The target is a DUF1499 domain-containing protein from Thermoactinomycetaceae, and the binder is a 64-residue minibinder.

Target sequence: MSGMKRFFSGITETGEHAAETDLKTHYYRARAAEAGERLLQLPKQNPSFKLIHYDQERGEVMFEYKNALGLTHDIVVTIFSITPIRSAVDIHAAIRGRIFDFGWNRKIVRLIYAHLNQTLTTESGA

Starting binder sequence: SPKRVAETALAYKAFMEKEAREGPNPDRIVTETERFFKEYLAAGGTKEEFIKLMDEIKRKLLSQ

The predicted pose of the binder on its target:
């Protein structure tokens, strides 16, 4: 297992084939616009997140996250419309200016999905 | 105090080496890294020094 290299990677991405369940693409019974609007609420619930940009046409929400050491992570949440009432959400998190991360990116992914899970109806993938 | 700074650094390094030996737990590593950082600063260390320590630990663990 080459997990040590992956563990210290400065970038974390979710996807359909992610080894960890927490990093798999999450699906929601929601229009893409609804998912986007729920993400816009995230900084109100967790001030470590700062909204940078929401591109509704591309389905992208961009945040900065400041961790407890004062280091900044750049985050892009991508929303895919699967059907008019079903969306998929993927997350890309990268620690700024460094090529390593001590687990904060994974924590950030879990915080974002936890927010969506609490405010939208989750669905099984595929 | 310089002594306390050194003790905190050694304890953090030992913690990370144990995590690597026994199977790293990402949640525990984040939590403990943040706790050791706060202790390091309280003892008189600097953020820049602690980041350097983190880089040293990473390099050592990846070389194993």
């Amino acid at each position: 297992m080459s997990g040590m290299k992956r563990f210290f990677s400065g970038i974390t991405e979710t996807g359909e084939h992610a080894a960890e369940t927490d990093l798999k693409t999450h699906y929601y019974r929601a229009r893409a616009a609804e998912a986007g609007e729920r993400l816009l609420q995230l900084p109100k619930q967790n001030p470590s997140f700062k909204l940078i940009h929401y591109d509704q046409e591309r389905g992208e929400v961009m945040f900065e996250y400041k961790n407890a050491l004062g280091l900044t992570h750049d985050i892009v949440v991508t929303i895919f419309s699967i059907t008019p009432i079903r969306s998929a959400v993927d997350i890309h998190a990268a620690i700024r200016g460094r090529i390593f991360d001590f687990g904060w990116n994974r924590k950030i992914v879990r915080l974002i999905y936890a927010h969506l899970n609490q405010t939208l109806t989750t669905e099984s993938g595929a | 105090s310089p002594k306390r700074v050194a003790e905190t650094a050694l304890a953090y390094k030992a913690f990370m080496e144990k995590e690597a030996r026994e199977g790293p737990n990402p949640d525990r590593i984040v939590t403990e890294t943040e706790r050791f950082f706060k202790e390091y600063l309280a003892a008189g260390g600097t953020k820049e020094e602690f980041i350097k320590l983190m880089d040293e630990i990473k390099r050592k663990l990846l070389s194993q």

Every structure and every change in affinity described here was computed by a structure prediction model; none of it was measured in an assay.

The first variant carried a single substitution in the middle of the binder's helix 2, E34D. Introduced into the binder, it gave a predicted affinity that was badly compromised. In the starting design, E34 lay against the target's A68, hydrogen-bonded to W104 and formed a salt bridge with K107. D34 was modelled keeping all of these, while the neighbouring T33 lost its contact with W104. Aspartate has the same charge on a shorter side chain, so reach may matter here, though the contacts alone don't explain so large a drop. The starting design remained the working design.

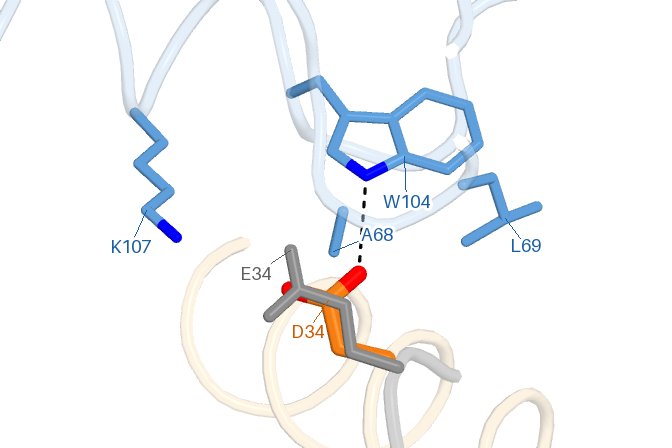
Close-up of E34D, with the old side chain in gray, the new one in orange and the target's A68, L69, W104 and K107 in blue. Each close-up shows one of several predicted models, with close polar atoms joined by dashes; a bond that most other predictions lack is treated as absent in the text.

Next came a pair on the same helix, E34S/F37W. The change seemed to hurt, and the predicted loss was large. Before it, E34 made the contacts just described and F37 sat against the target's L69. Neither new side chain was placed with any confidence. Serine has no charge to offer K107, which may be part of the problem, but the pair can't be split into separate effects. The working design stayed as it was.

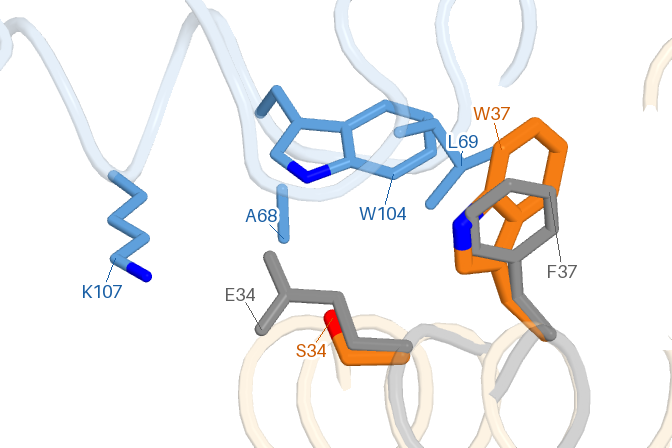
Close-up of E34S/F37W, with the variant laid onto the earlier design's pose and the target's A68, L69, W104 and K107 shown.

The next variant joined helix 1 and helix 3 with Y12I/M54F. As a result, predicted affinity held at about the same level. Y12 had only grazed the target's F102, and I12 had no steady contact. M54 had touched L69, F102 and W104; F54 gave up L69 and W104 but met F100 and F102. One aromatic ring against others is a reasonable exchange, which may be why little changed. With no gain, neither substitution was kept.

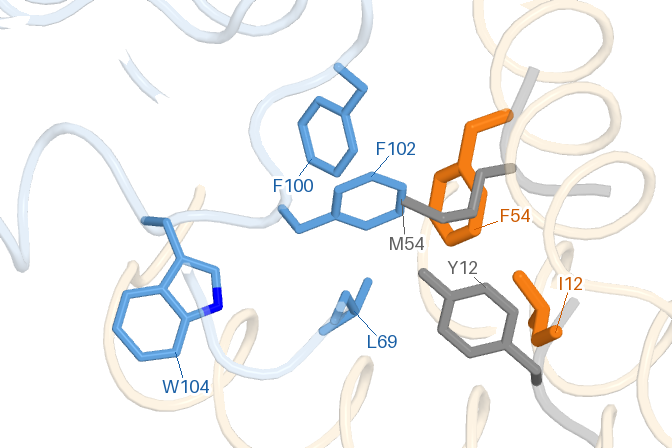
Close-up of Y12I/M54F, with the target's L69, F100, F102 and W104.

P24L changed the loop between helices 1 and 2. Introduced into the binder, it gave a predicted affinity that was improved. P24 had rested against the target's M4, and L24 reached both M4 and F7. The salt bridge between the binder's D55 and the target's R98 dropped out of the model, evidently without cancelling the benefit. Leucine's longer nonpolar side chain probably suits this greasy patch. P24L was kept and became part of the working design.

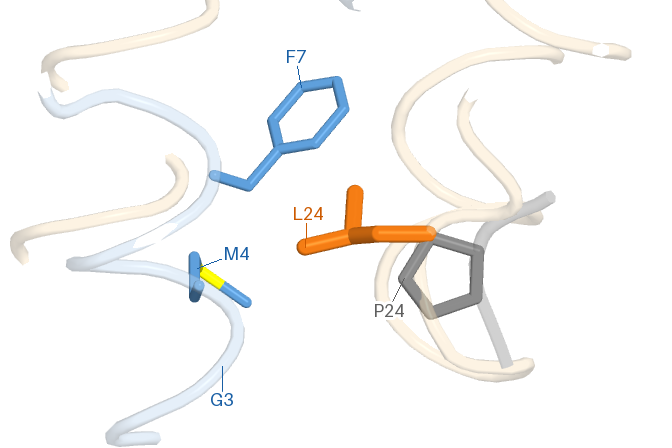
Close-up of P24L, with the target's G3, M4 and F7.

I29L/M54L then altered one residue on helix 2 and one on helix 3. The change seemed to hurt, again by a large predicted margin. L29 touched F7 and F102 just as I29 had. L54 kept F102 but lost L69 and W104, and the binder's E34 lost its salt bridge with K107. New hydrogen bonds from K47 and K58 to the target's backbone did not make up for this. F54 had given up the same two contacts at little predicted cost, so their loss isn't a full explanation. The working design was unchanged.

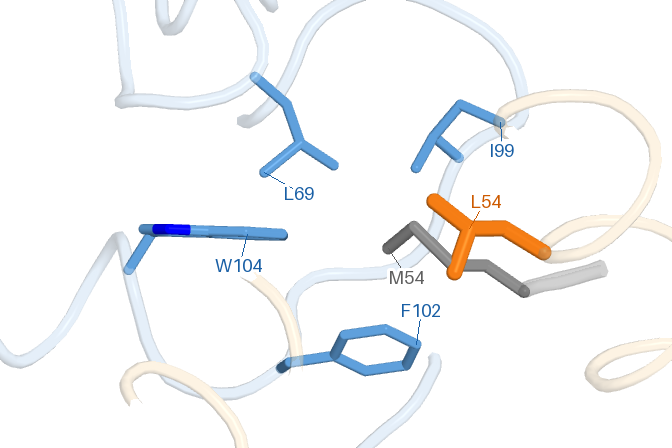
Close-up of M54L from the I29L/M54L variant, with the target's L69, I99, F102 and W104.

F50L/I51N fell on neighbouring positions of helix 3. As a result, predicted affinity decreased sharply. F50 had been in contact with the target's L69, while I51 had lightly touched L71 and I99. Neither replacement settled into a trustworthy position. Asparagine puts a polar group beside nonpolar residues, a likely handicap, but the share owed to each substitution is unknown. Both were dropped.

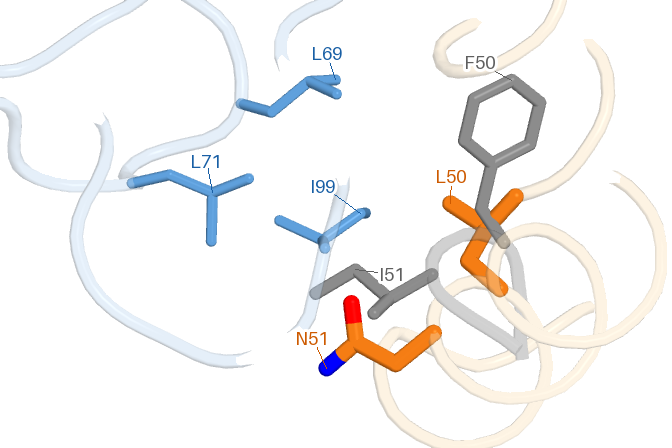
Close-up of F50L/I51N, with the target's L69, L71 and I99.

E34N/K47I returned to helix 2 and added a change on helix 3. Introduced into the binder, the pair gave a predicted affinity that was severely compromised. The whole binder shifted in the model. N34 left A68, W104 and K107 and ended up against F100, while I47 lost the light contact K47 had made around L69, G70 and L71. Asparagine is neutral and can't form glutamate's salt bridge, which may have loosened the original placement. The working design still carried P24L alone.

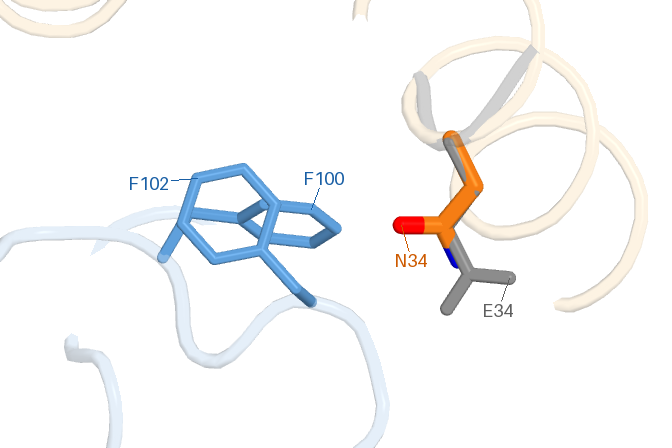
Close-up of E34N from the E34N/K47I variant, with the old binder laid onto the new pose and the target's F100 and F102 shown.

T33F/F37A moved an aromatic ring along helix 2, adding one at 33 and removing one at 37. The change seemed to hurt, with a large predicted loss. T33 had met the target's W104 and F37 its L69; afterwards neither residue could be placed reliably. Alanine is too small to fill the space of a phenylalanine, and that may have contributed, but the two effects weren't separated. Neither substitution was kept.

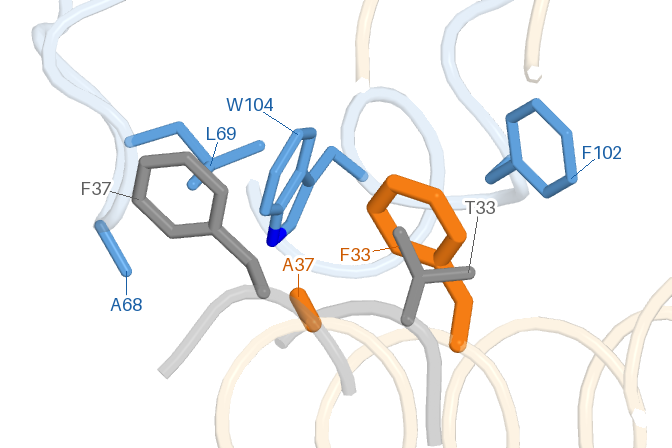
Close-up of T33F/F37A, with the target's A68, L69, F102 and W104.

K13L/P26S paired a helix 1 position with the start of helix 2. As a result, predicted affinity increased. Residue 13 had no steady contact with the target before or after. P26 had lain against R106, and S26 only brushed F7, G103, R106 and R110. Nearby, M16 gained F8 while D27 lost its salt bridge with R106. These contacts don't account for the gain, and it can't be assigned to one substitution. Both joined P24L in the working design.

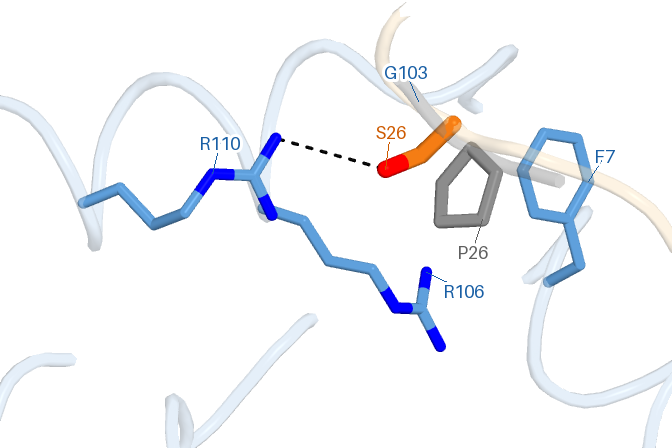
Close-up of P26S from the K13L/P26S variant, with the target's F7, G103, R106 and R110.

L62K placed a positive charge near the end of helix 3. Introduced into the binder, it gave a predicted affinity that was compromised. L62 had touched the target's M4, K5 and F8; K62 kept only F8. Lysine is a poor match for a nonpolar patch, and K5 carries the same charge, so some repulsion is plausible. L62 was retained.

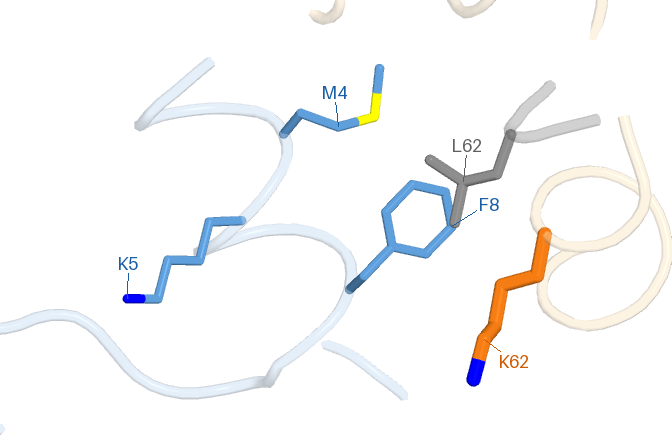
Close-up of L62K, with the target's M4, K5 and F8.

I29F/M54L revisited the helix 2 and helix 3 pair. The change seemed to hurt, and badly, by prediction. F29 touched F7 and F102, as I29 had. L54 held on to F102 but lost L69, F100 and W104. Leucine lacks methionine's longer, more flexible chain, which may matter at 54, although the substitution at 29 came with it in both leucine variants. The working design did not change.

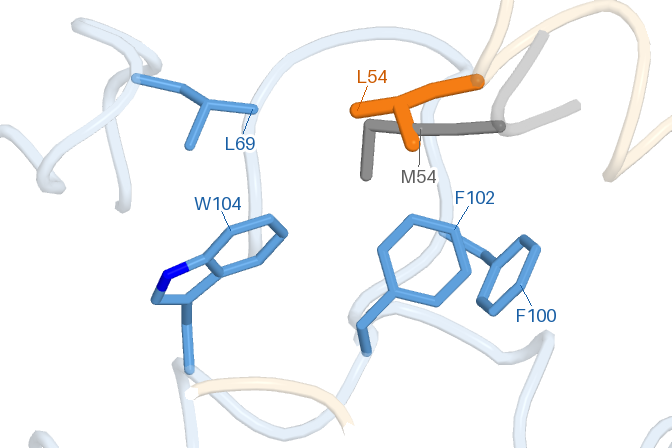
Close-up of M54L from the I29F/M54L variant, with the target's L69, F100, F102 and W104.

L24P restored the original loop residue within the newer working design. As a result, predicted affinity decreased. P24 was modelled against G3, M4 and F7, at least as broad a set of neighbours as L24's M4 and F7. D27 even regained its salt bridge with R106, while M16 lost F8 and K58 lost F102. Contacts at position 24 therefore don't explain the drop; proline's rigid backbone might. L24 stayed.

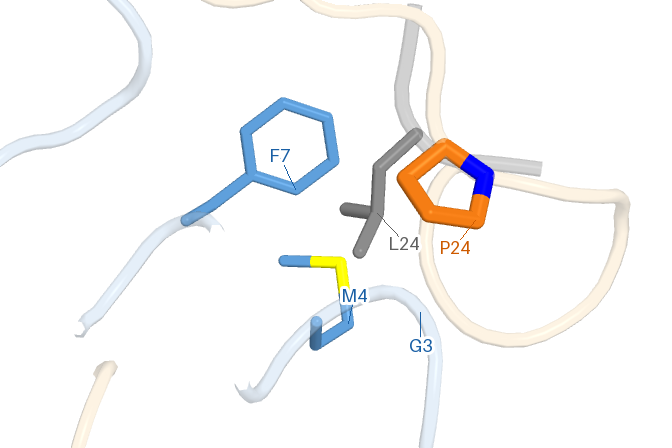
Close-up of L24P, with the target's G3, M4 and F7.

Y12K put a lysine on helix 1. Introduced into the binder, it gave a predicted affinity that was greatly compromised. Y12 had been in contact with the target's F102, and K12 had no steady contact. M16 also lost F8 and F102. Losing the touch on F102 can't be the whole story, since I12 had lost it too without a clear penalty alongside M54F. The likelier trouble is a charge beside a nonpolar surface. Y12 was retained.

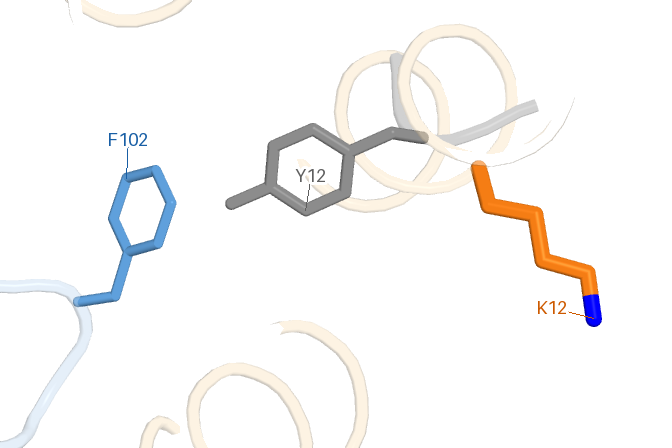
Close-up of Y12K, with the target's F102.

L61K made a similar exchange late in helix 3. The change seemed to hurt, with a large predicted loss. L61 had rested against F8, and K61 touched both M4 and F8, so direct contact was not what went missing. Other residues did lose some: M16 left F8, I51 left I99 and K58 left F102. Burying a charge among greasy neighbours is the probable cost. L61 stayed in the working design.

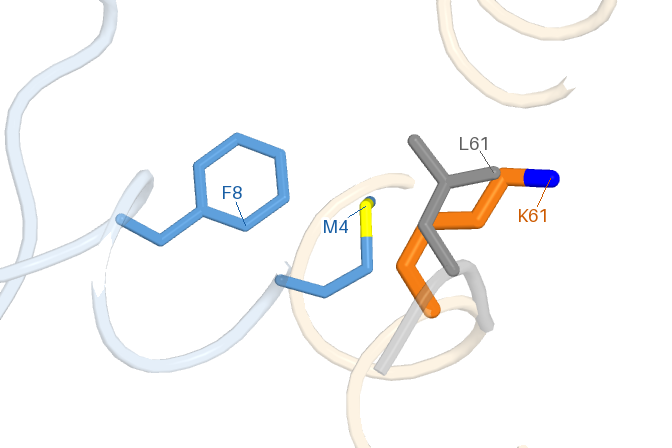
Close-up of L61K, with the target's M4 and F8.

Y12L/D55E combined helix 1 with helix 3. As a result, predicted affinity decreased. L12 lost the contact with F102 that Y12 had made. E55 remained against F100, as D55 had been, and K58 lost F102. Glutamate keeps the charge but is longer, so it may fit less neatly; equally, the leucine could be responsible. Neither was adopted.

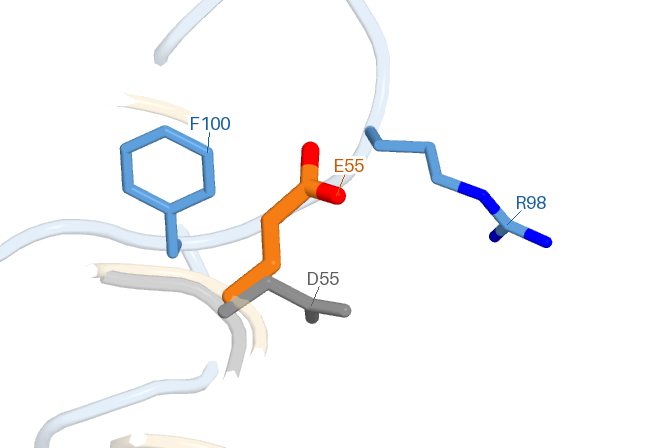
Close-up of D55E from the Y12L/D55E variant, with the target's R98 and F100.

E32N/K58A changed helix 2 and helix 3. Introduced into the binder, the pair gave a predicted affinity that was improved. Residue 32 had no steady contact either way. A58 touched F8, F100 and F102, just as K58 had, while D55 gained a salt bridge with R98 and S26 settled against R106. Removing a charge from an aromatic setting may have helped, but E32N wasn't tested apart. Both entered the working design, alongside P24L, K13L and P26S.

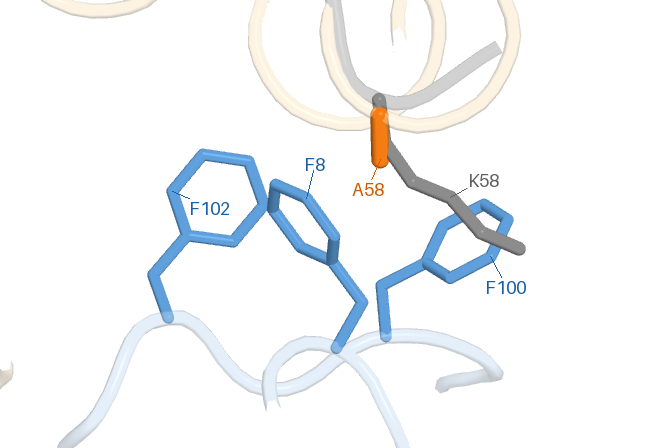
Close-up of K58A from the E32N/K58A variant, with the target's F8, F100 and F102.

Y12F/F37Y made two exchanges between aromatic residues. The change seemed to do nothing much to predicted affinity. F12 made a firmer contact with F102 than Y12 had, and Y37 stayed against L69 as F37 had. Each swap preserved the ring and altered only a hydroxyl, which fits the flat result. Neither was carried forward.

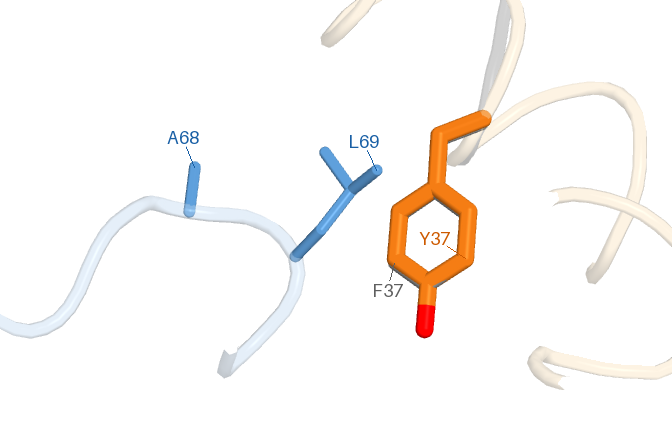
Close-up of F37Y from the Y12F/F37Y variant, with the target's A68 and L69.

The best design overall was therefore the one carrying K13L, P24L, P26S, E32N and K58A, with a predicted affinity far better than the starting design's.

Final binder sequence: SPKRVAETALAYLAFMEKEAREGLNSDRIVTNTERFFKEYLAAGGTKEEFIKLMDEIARKLLSQ

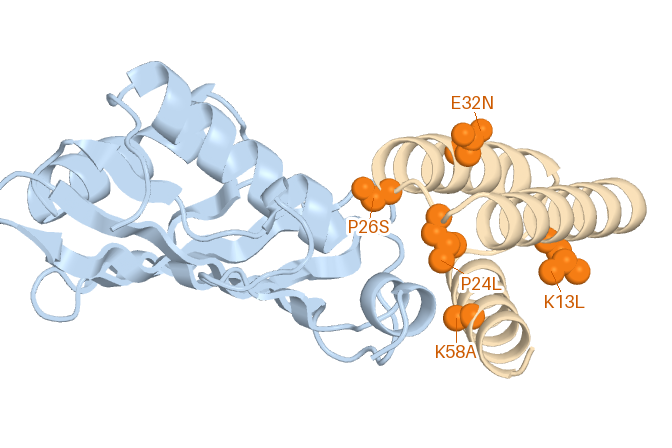
The whole final complex, with the target in pale blue, the binder in pale orange and the side chains that differ from the start as orange spheres.

What the predictions favor for this target is a largely nonpolar binder face with a few well-placed charges. Near the target's M4 and F8, positions 61 and 62 call for leucine, since lysine lowered predicted affinity at each when tested alone. Position 24 favors leucine over proline, a preference seen in both directions. At 58, beside F8, F100 and F102, small and uncharged alanine looks suitable, though its gain came together with E32N.

Around F102, L69 and W104, methionine at 54 is the safest choice: phenylalanine roughly held its ground alongside Y12I, while leucine appeared only in variants that did much worse and also changed I29. Position 12 should avoid lysine; phenylalanine was tolerated alongside F37Y. Position 37 favors an aromatic ring of phenylalanine's size, as tyrosine was tolerated, while the tryptophan and alanine variants fared badly in company with other changes. F50 and I51 are best left nonpolar, with the caveat that they were only changed together.

Among the charged positions, E34 is the clearest. Even aspartate alone was costly, so both the charge and the length of glutamate seem worth keeping near W104 and K107. D27 and D55 offer negative charges to R110 and R98 in the final model, and lengthening D55 to glutamate brought no benefit in the one pair that tried it. The main things to avoid are lysines pointed at the greasy patches and polar or shortened replacements at the positions that hold the center of the interface.